# Mutating a minibinder against bacterial guanylate kinase

The starting design was a 94-residue minibinder that set one β-strand and one helix against its target, a bacterial guanylate kinase. All structures and binding effects described here were computed, not measured.

Target sequence: MITDDKGRLFVISGPSGAGKGTVCDRIRELLPQAVFSVSATTRPPRNGEKDGEHYFFVSKSRFEQMINDGALLEYDRHFGNYYGTPKKFVVERLCEGKDVILEIDVAGALQVKENYPDCRLIFLAPPSIEALKERLKKRNSESDEQIAERLARVEKETANLNRYDYVVINDRLDKAVEEIIEILNSRR

Starting binder sequence: SEEEREHDRNVERFAKLLKEEMAKRGAKLLKAKIRKVGDDRELRAIFRSKDGEIIRILFRFIPSKNSIIIPGVKSNLNPFILLQVIIDTMIALR

The two are predicted to dock like this:
């Protein structure tokens, strides 16, 4: 639906543990003009978080109204709280000819692709299952059983790999970021 | 051009490494064909699994400053195994 003057919608997603947050933080540093969407959530702000910067903090009733109004590109429920991507901001930036980047989980990315088939999905992958396992061991925060559950989740999250428009391996942060920036700058 | 030749070399090296990674998993290469698609390259690879199943993988490649970028993969291979093969192949390429 986007004309020649419209911006493009990019979605950075991938399995838990792939480093999406770190990659996106680096992109923000290198491309300060890049437009990232701010998600809405029903959880209360944590220490230091500001409305409109980290999240739009809304009530559960307000969020449910947004669902009913079709005001979200995607949403999910996580530990009793809603998270979602407000549609209006994204559509307005795209109509202004600006590219917009979403940093969201796999379930959200697939919802966006369904509603916005022209979006560009980027799957950010860890350097190996072994590397993911080593990251968890370094934190010394999870049992072998919890690690196995994380690996099963990664398998589930990769089930729709063929729906993604790009695959980027995060074996080195600087290389992964450079490749994503090349994707963002391409005319494809 | 030199950029085109470098891209061709990278894609051919990817195809070789892909064959090796699939062979580690018991799959034998039956056919591989690389086609030019504008500035891009397309690799169509067909493998036979150790269980006798036919595995088809279609890669697209675009050039990158550092190597190649994969702007899409289609396959009937289990997606988790496919991801592991892609990861291992790309790391070996770099």
């Amino acid at each position: 639906m986007i004309t020649d003057d419209k911006g493009r919608l990019f979605v950075i997603s991938g399995p838990s543990g792939a480093g999406k947050g770190t990659v996106c933080d680096r992109i923000r540093e290198l491309l300060p003009q890049a437009v990232f969407s701010v998600s809405a959530t029903t959880r209360p702000p944590r220490n230091g978080e500001k409305d409109g910067e980290h999240y739009f903090f809304v009530s559960k009733s307000r969020f449910e109204q947004m669902i009913n109004d079709g005001a979200l590109l995607e949403y999910d429920r996580h530990f009793g709280n809603y998270y979602g991507t407000p549609k209006k901001f994204v559509v307005e930036r795209l109509c202004e000819g600006k590219d917009v980047i979403l940093e969201i989980d796999v379930a959200g990315a697939l919802q966006v692709k369904e509603n916005y088939p022209d979006c560009r999905l980027i799957f950010l992958a860890p350097p190996s299952i072994e590397a993911l396992k080593e990251r968890l061991k370094k934190r010394n925060s999870e049992s072998d059983e919890q690690i196995a559950e994380r690996l099963a989740r990664v398998e589930k999250e990769t089930a729709n790999l063929n729906r993604y428009d790009y695959v980027v391996i995060n074996d080195r942060l600087d290389k992964a970021v450079e490749e994503i920036i090349e994707i963002l700058n391409s005319r494809r | 051009s030199e950029e085109e030749r470098e891209h061709d070399r990278n894609v051919e090296r990817f195809a070789k490494l892909l064959k090796e990674e699939m062979a580690k998993r018991g799959a034998k290469l039956l056919k591989a064909k690389i086609r030019k698609v504008g500035d891009d390259r397309e690799l169509r690879a067909i493998f036979r699994s150790k269980d006798g199943e036919i595995i088809r993988i279609l890669f697209r490649f675009i050039p990158s400053k550092n190597s190649i970028i994969i702007p899409g993969v289609k396959s009937n291979l289990n997606p988790f195994i496919l991801l592991q093969v892609i990861i291992d192949t790309m790391i070996a390429l770099r």

Binder strand 4 paired with the edge of a target sheet, with backbone hydrogen bonds from I70 to target V167 and from G72 to target D165. Binder helix 2 laid L82, L83, I87 and M90 across a nonpolar surface that included target F123, A125, P127, L161 and I169. At the margins, the binder loop from S64 to N66 hydrogen-bonded to target E178 and E182, while binder D40 and R94 formed salt bridges.

## 1. D40E

With D40E, the binder was predicted to bind about as strongly as the starting design. Both acids at this strand 2 position formed a salt bridge with target R188, so the longer side chain apparently added little. The mutation was not kept.

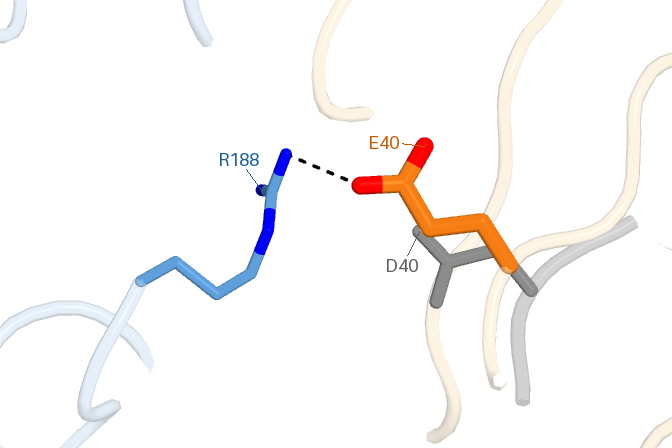
D40E beside target R188, with the old side chain in gray, the new one in orange and the target in blue. Throughout, dashed lines are the polar contacts of just the one model drawn; the discussion ignores those that don't recur across predictions.

## 2. P71N

The computed outcome of P71N was a large loss in target engagement. The proline, in strand 4, had rested against target Y166, but the variant could not be placed reliably on the target. Asparagine is polar and often unfavorable in strands, and may have suited this position poorly.

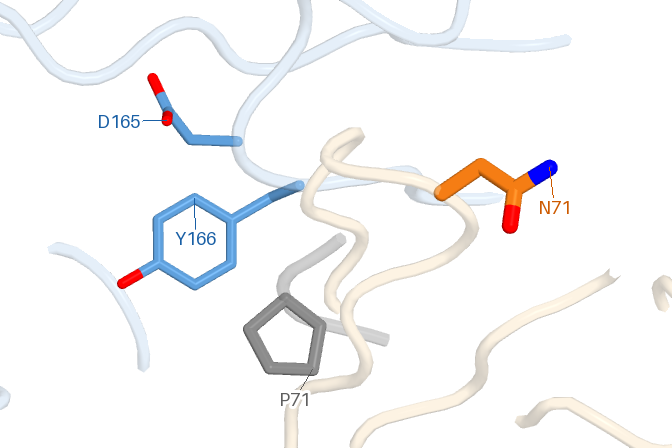
P71N near target D165 and Y166, with the variant laid onto the earlier design's pose.

## 3. L83T+R94Y

In the model, L83T+R94Y left the binder far worse at binding. L83 in helix 2 had contacted target F123, T158 and L161, and the terminal R94 had paired with target D171. No dependable bound structure emerged. Either the smaller, more polar threonine or the lost charge could have been responsible.

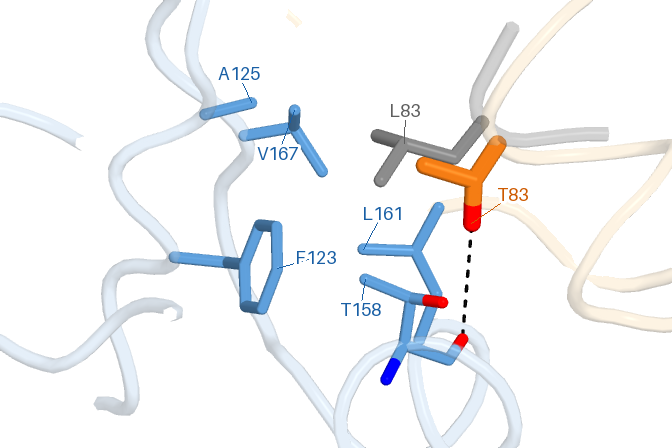
L83T among target F123, A125, T158, L161 and V167.

## 4. R13K+I87V

R13K+I87V was expected to leave the strength of the complex essentially unchanged. Position 13, in helix 1, made no lasting target contact with either residue. In helix 2, the shorter valine lost target A125 but still reached P127 and I169, which apparently sufficed. Neither mutation was retained.

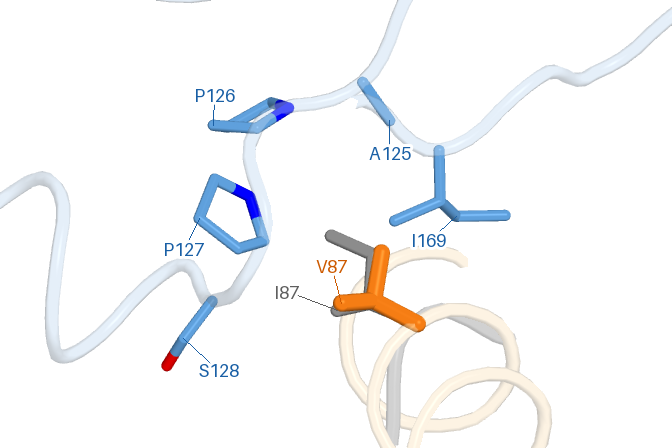
I87V beside target A125, P127 and I169.

## 5. R94K

Predicted binding remained comparable after R94K. The lysine only grazed target D171, where arginine had formed a salt bridge, suggesting that this bridge was dispensable, at least while a positive charge remained. The starting design was still the current lead.

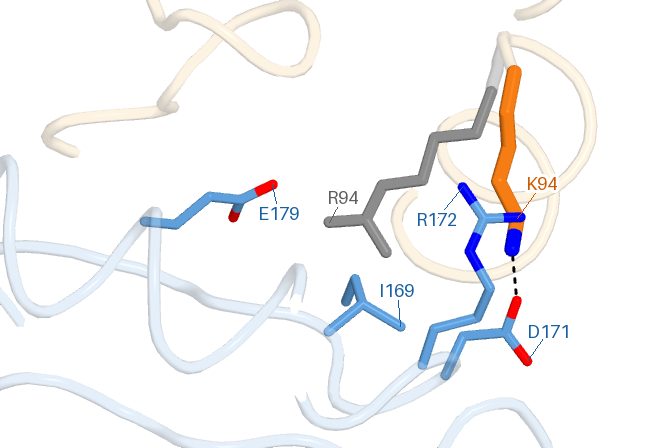
R94K near target I169, D171, R172 and E179.

## 6. P71R

The P71R variant was predicted to bind far more strongly than the current lead. Arginine kept the contact with target Y166, and neighboring binder I70 gained packing against target V167. Binder I62, I69 and F80 lost contacts with target R188, E182 and I129, respectively.

The new positive charge lay near target R188, so attraction was an unlikely explanation. Proline lacks a backbone NH and distorts strands, and replacing it may have let strand 4 settle better. Given the P71N result, the replacement evidently also had to suit the site. P71R was carried forward as the current lead.

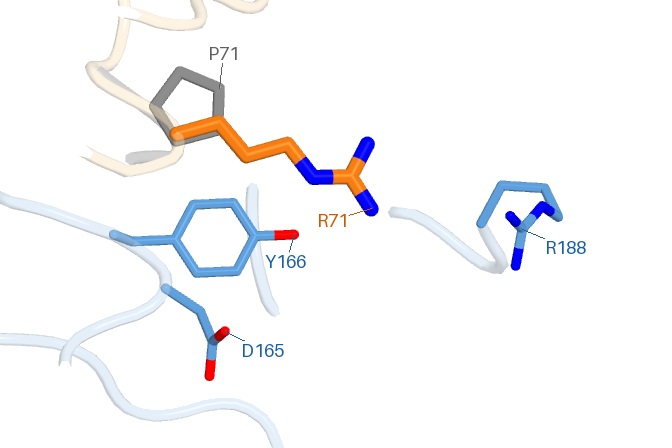
P71R with target D165, Y166 and R188.

## 7. K74R

For K74R, the computed outcome was no appreciable change in engagement. The strand 4 lysine had hydrogen-bonded to the backbone of target N162, whereas arginine found no stable partner. That bond seemed to contribute little, and the mutation was set aside.

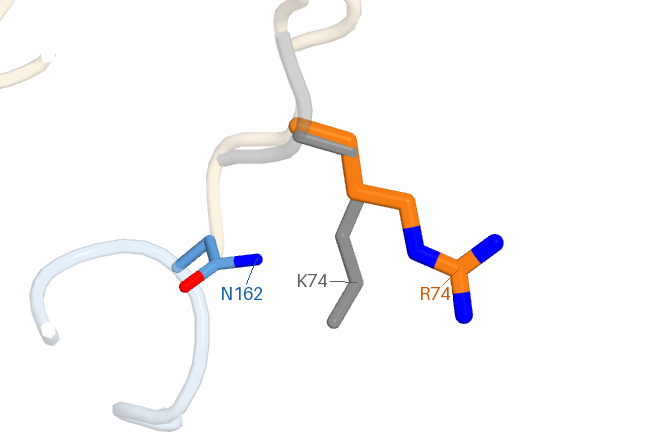
K74R beside target N162.

## 8. R71K+L83V

As modelled, R71K+L83V made the binder neither better nor worse at binding. Lysine stayed against target Y166 without closely approaching R188. Valine exchanged target F123 for I129 while keeping T158 and L161, suggesting that a smaller nonpolar residue could serve at position 83. The pair was not adopted.

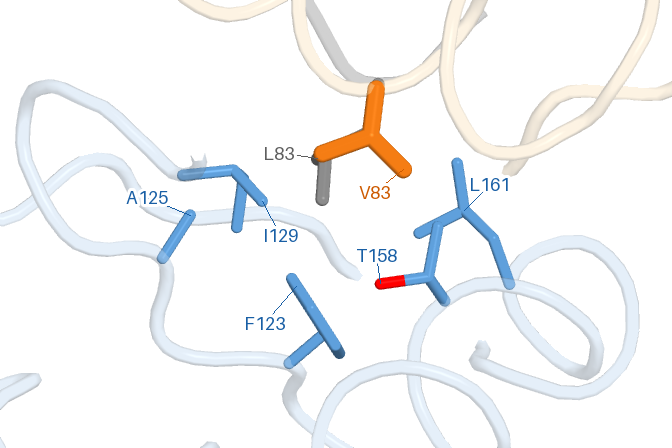
L83V among target F123, A125, I129, T158 and L161.

## 9. R71K

R71K alone was expected to leave the complex about as stable as before. Contact with target Y166 persisted, the close approach to target R188 disappeared, and binder F80 picked up target I129 and K133. These shifts brought no net benefit, so R71 stayed, although its guanidinium group appeared unnecessary.

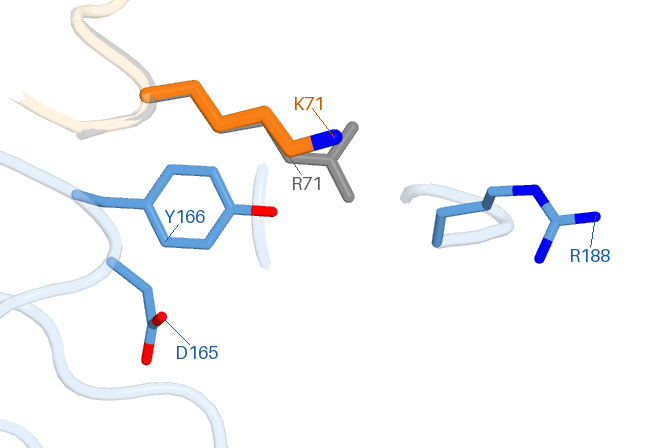
R71K with target D165, Y166 and R188.

## 10. L83Y

Predicted binding deteriorated sharply after L83Y. Tyrosine kept target F123 and T158 and reached A125 and I129, but lost L161. Along helix 2, binder L82 also left target L161, and binder F80 shifted from target T158 to I129. The bulky, hydroxyl-bearing ring may have unseated the helix from a surface that accepted leucine or valine.

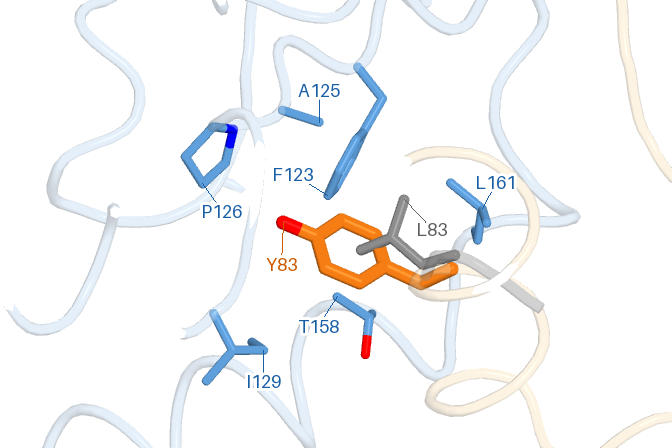
L83Y among target F123, A125, I129, T158 and L161.

## 11. I62L+S64E

With I62L+S64E, the binder was predicted to bind more weakly than the current lead. Position 62, in strand 3, only brushed the target in either form. In the loop, glutamate lost the serine's hydrogen bond to target E182, and the backbone bond from binder K65 to that residue vanished too. Repulsion from this acidic target helix was a plausible cause, though S64E was not tested alone.

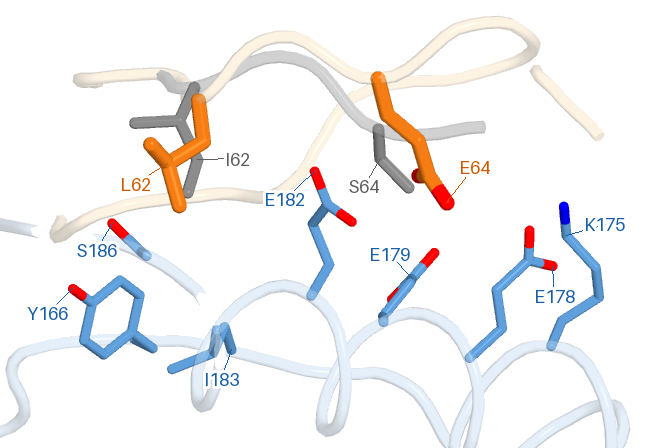
I62L+S64E near target Y166, E178, E179, E182, I183 and S186.

## 12. F80Y

The modelled outcome of F80Y was little change in engagement. This helix 2 ring kept target T158, gave up E155 and met I129, E130 and K133. Such partly charged surroundings probably accommodated a hydroxyl more readily than those of position 83. The current lead kept its phenylalanine.

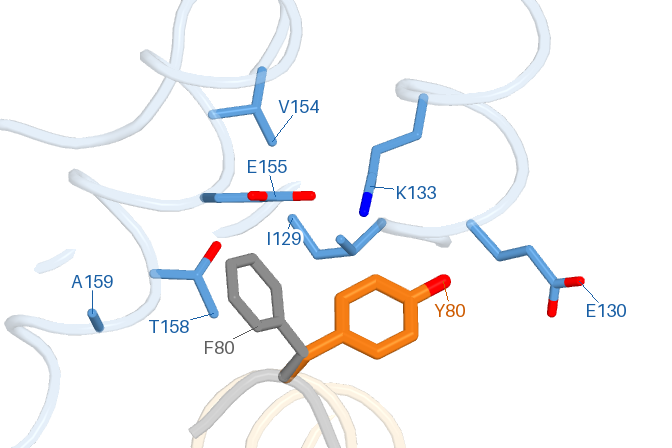
F80Y with target I129, E130, K133, E155 and T158.

## 13. I70A+Q84M

In the model, I70A+Q84M appeared to make the binder worse at binding. Alanine lost both the packing and the backbone hydrogen bond with target V167. In helix 2, methionine settled against target I129, which glutamine had only skimmed.

Contacts also shifted elsewhere: binder N66 and S67 gained hydrogen bonds to target K175, while binder K65, V73 and I91 lost contacts with target E182, L161 and P127, respectively. Looser strand pairing was a likely cause, but the mutations were not separated.

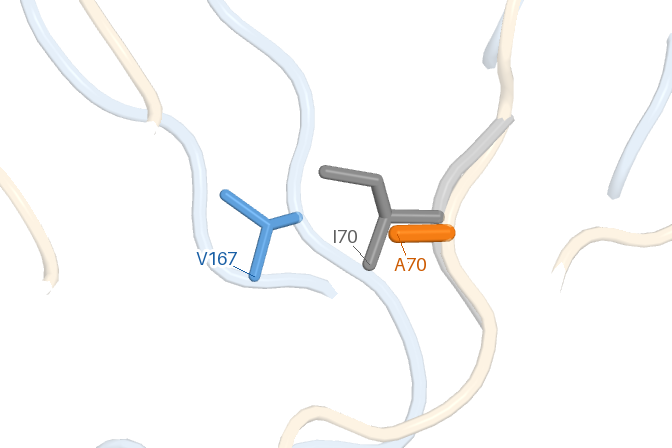
I70A beside target V167.

## 14. I70M

I70M was expected to neither strengthen nor weaken the complex. Methionine preserved the backbone bond and the packing with target V167, consistent with a preference for nonpolar bulk over one exact shape. The mutation was not carried forward.

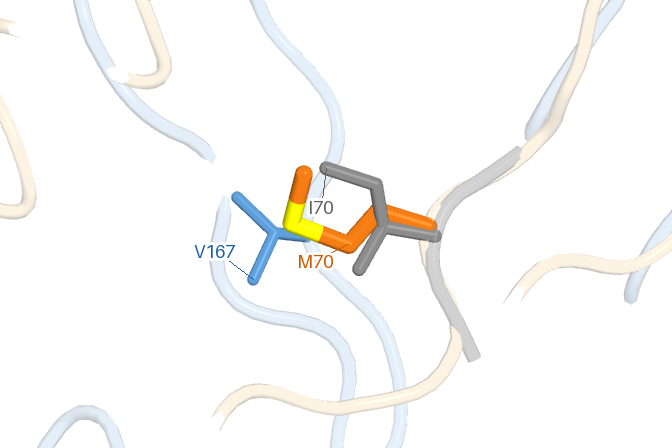
I70M beside target V167.

## 15. I86V+R94P

Computed binding fell steeply after I86V+R94P. I86 in helix 2 had made only glancing contact with target L161, V167 and I169, while R94 in the current lead bridged target D171 and E179. The variant's placement was too uncertain to explain the loss. Proline removed a charge and may have disturbed the helix end, but a contribution from valine could not be excluded.

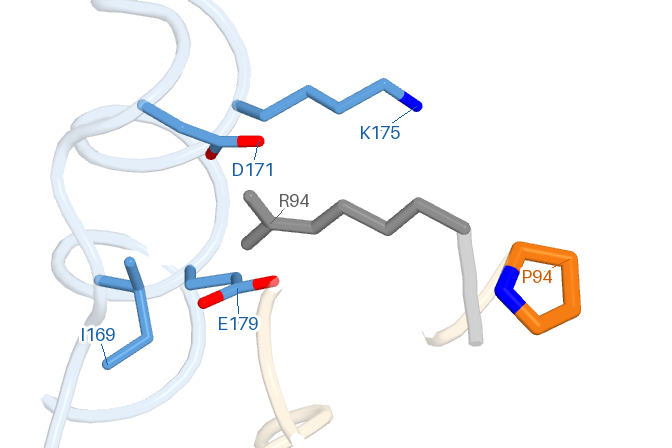
R94P near target I169, D171, K175 and E179, with the variant laid onto the earlier design's pose.

## 16. R71A+V73N

The R71A+V73N variant was predicted to bind more strongly than the current lead. Alanine still contacted target Y166 and placed no positive charge near R188. Further along strand 4, asparagine kept valine's contact with target L161 and added a hydrogen bond to its backbone. Binder I62 and F80 regained target R188 and I129, respectively.

The new hydrogen bond was a plausible contributor, since easing the approach to target R188 with R71K had not helped. Neither mutation was tested alone, however, and both were kept.

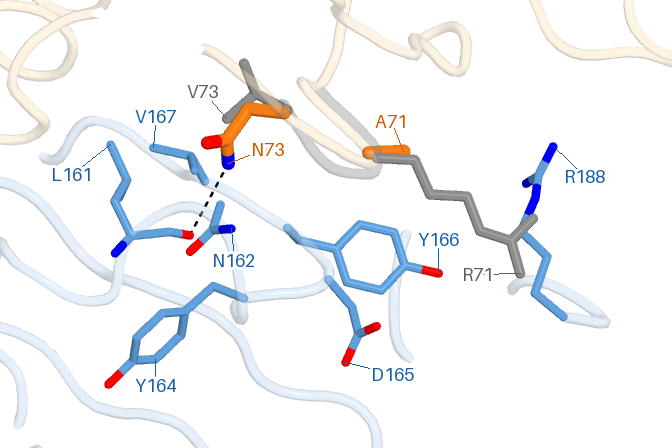
R71A+V73N with target L161, N162, D165, Y166 and R188.

## The final design and the target's preferences

The best design came from trial 16 and differed from the start by P71A+V73N. It was predicted to bind far better than the starting design, and its interface was modelled with confidence.

Final binder sequence: SEEEREHDRNVERFAKLLKEEMAKRGAKLLKAKIRKVGDDRELRAIFRSKDGEIIRILFRFIPSKNSIIIAGNKSNLNPFILLQVIIDTMIALR

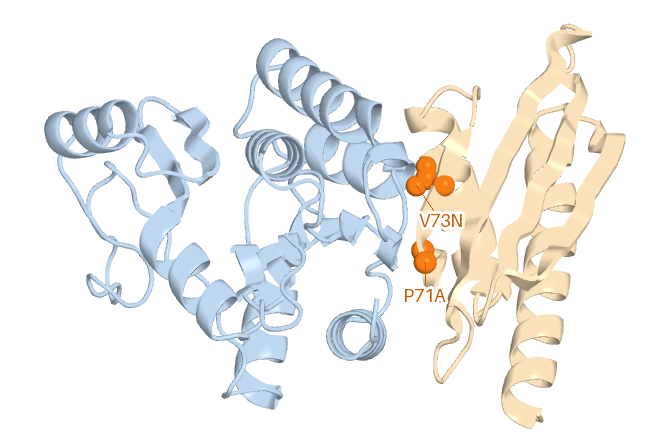
The final complex, with the target in pale blue, the binder in pale orange and the P71A+V73N side chains as orange spheres.

The predictions favored a binder strand paired with target D165 and V167 through positions 72 and 70. Position 70 suited a sizeable nonpolar residue, isoleucine or methionine. Position 71, against target Y166, did well with arginine, lysine or, alongside N73, alanine, and much less well with proline or asparagine. In the best combination, position 73 offered a hydrogen bond to the backbone of target L161.

On helix 2, the predictions favored aliphatic residues at 83 and 87, facing the nonpolar surface around target F123, P127, L161 and I169. Valine was tolerated at either position, whereas tyrosine was acceptable at 80 and strongly disfavored at 83.

At the target's acidic margin, the preferred designs kept a small hydrogen-bond donor at binder position 64 and a positive residue at 94. Variants with glutamate at 64, alanine at 70, or tyrosine or proline at 94 were all predicted to bind worse. Each carried a second mutation, so the case for avoiding those residues was less certain.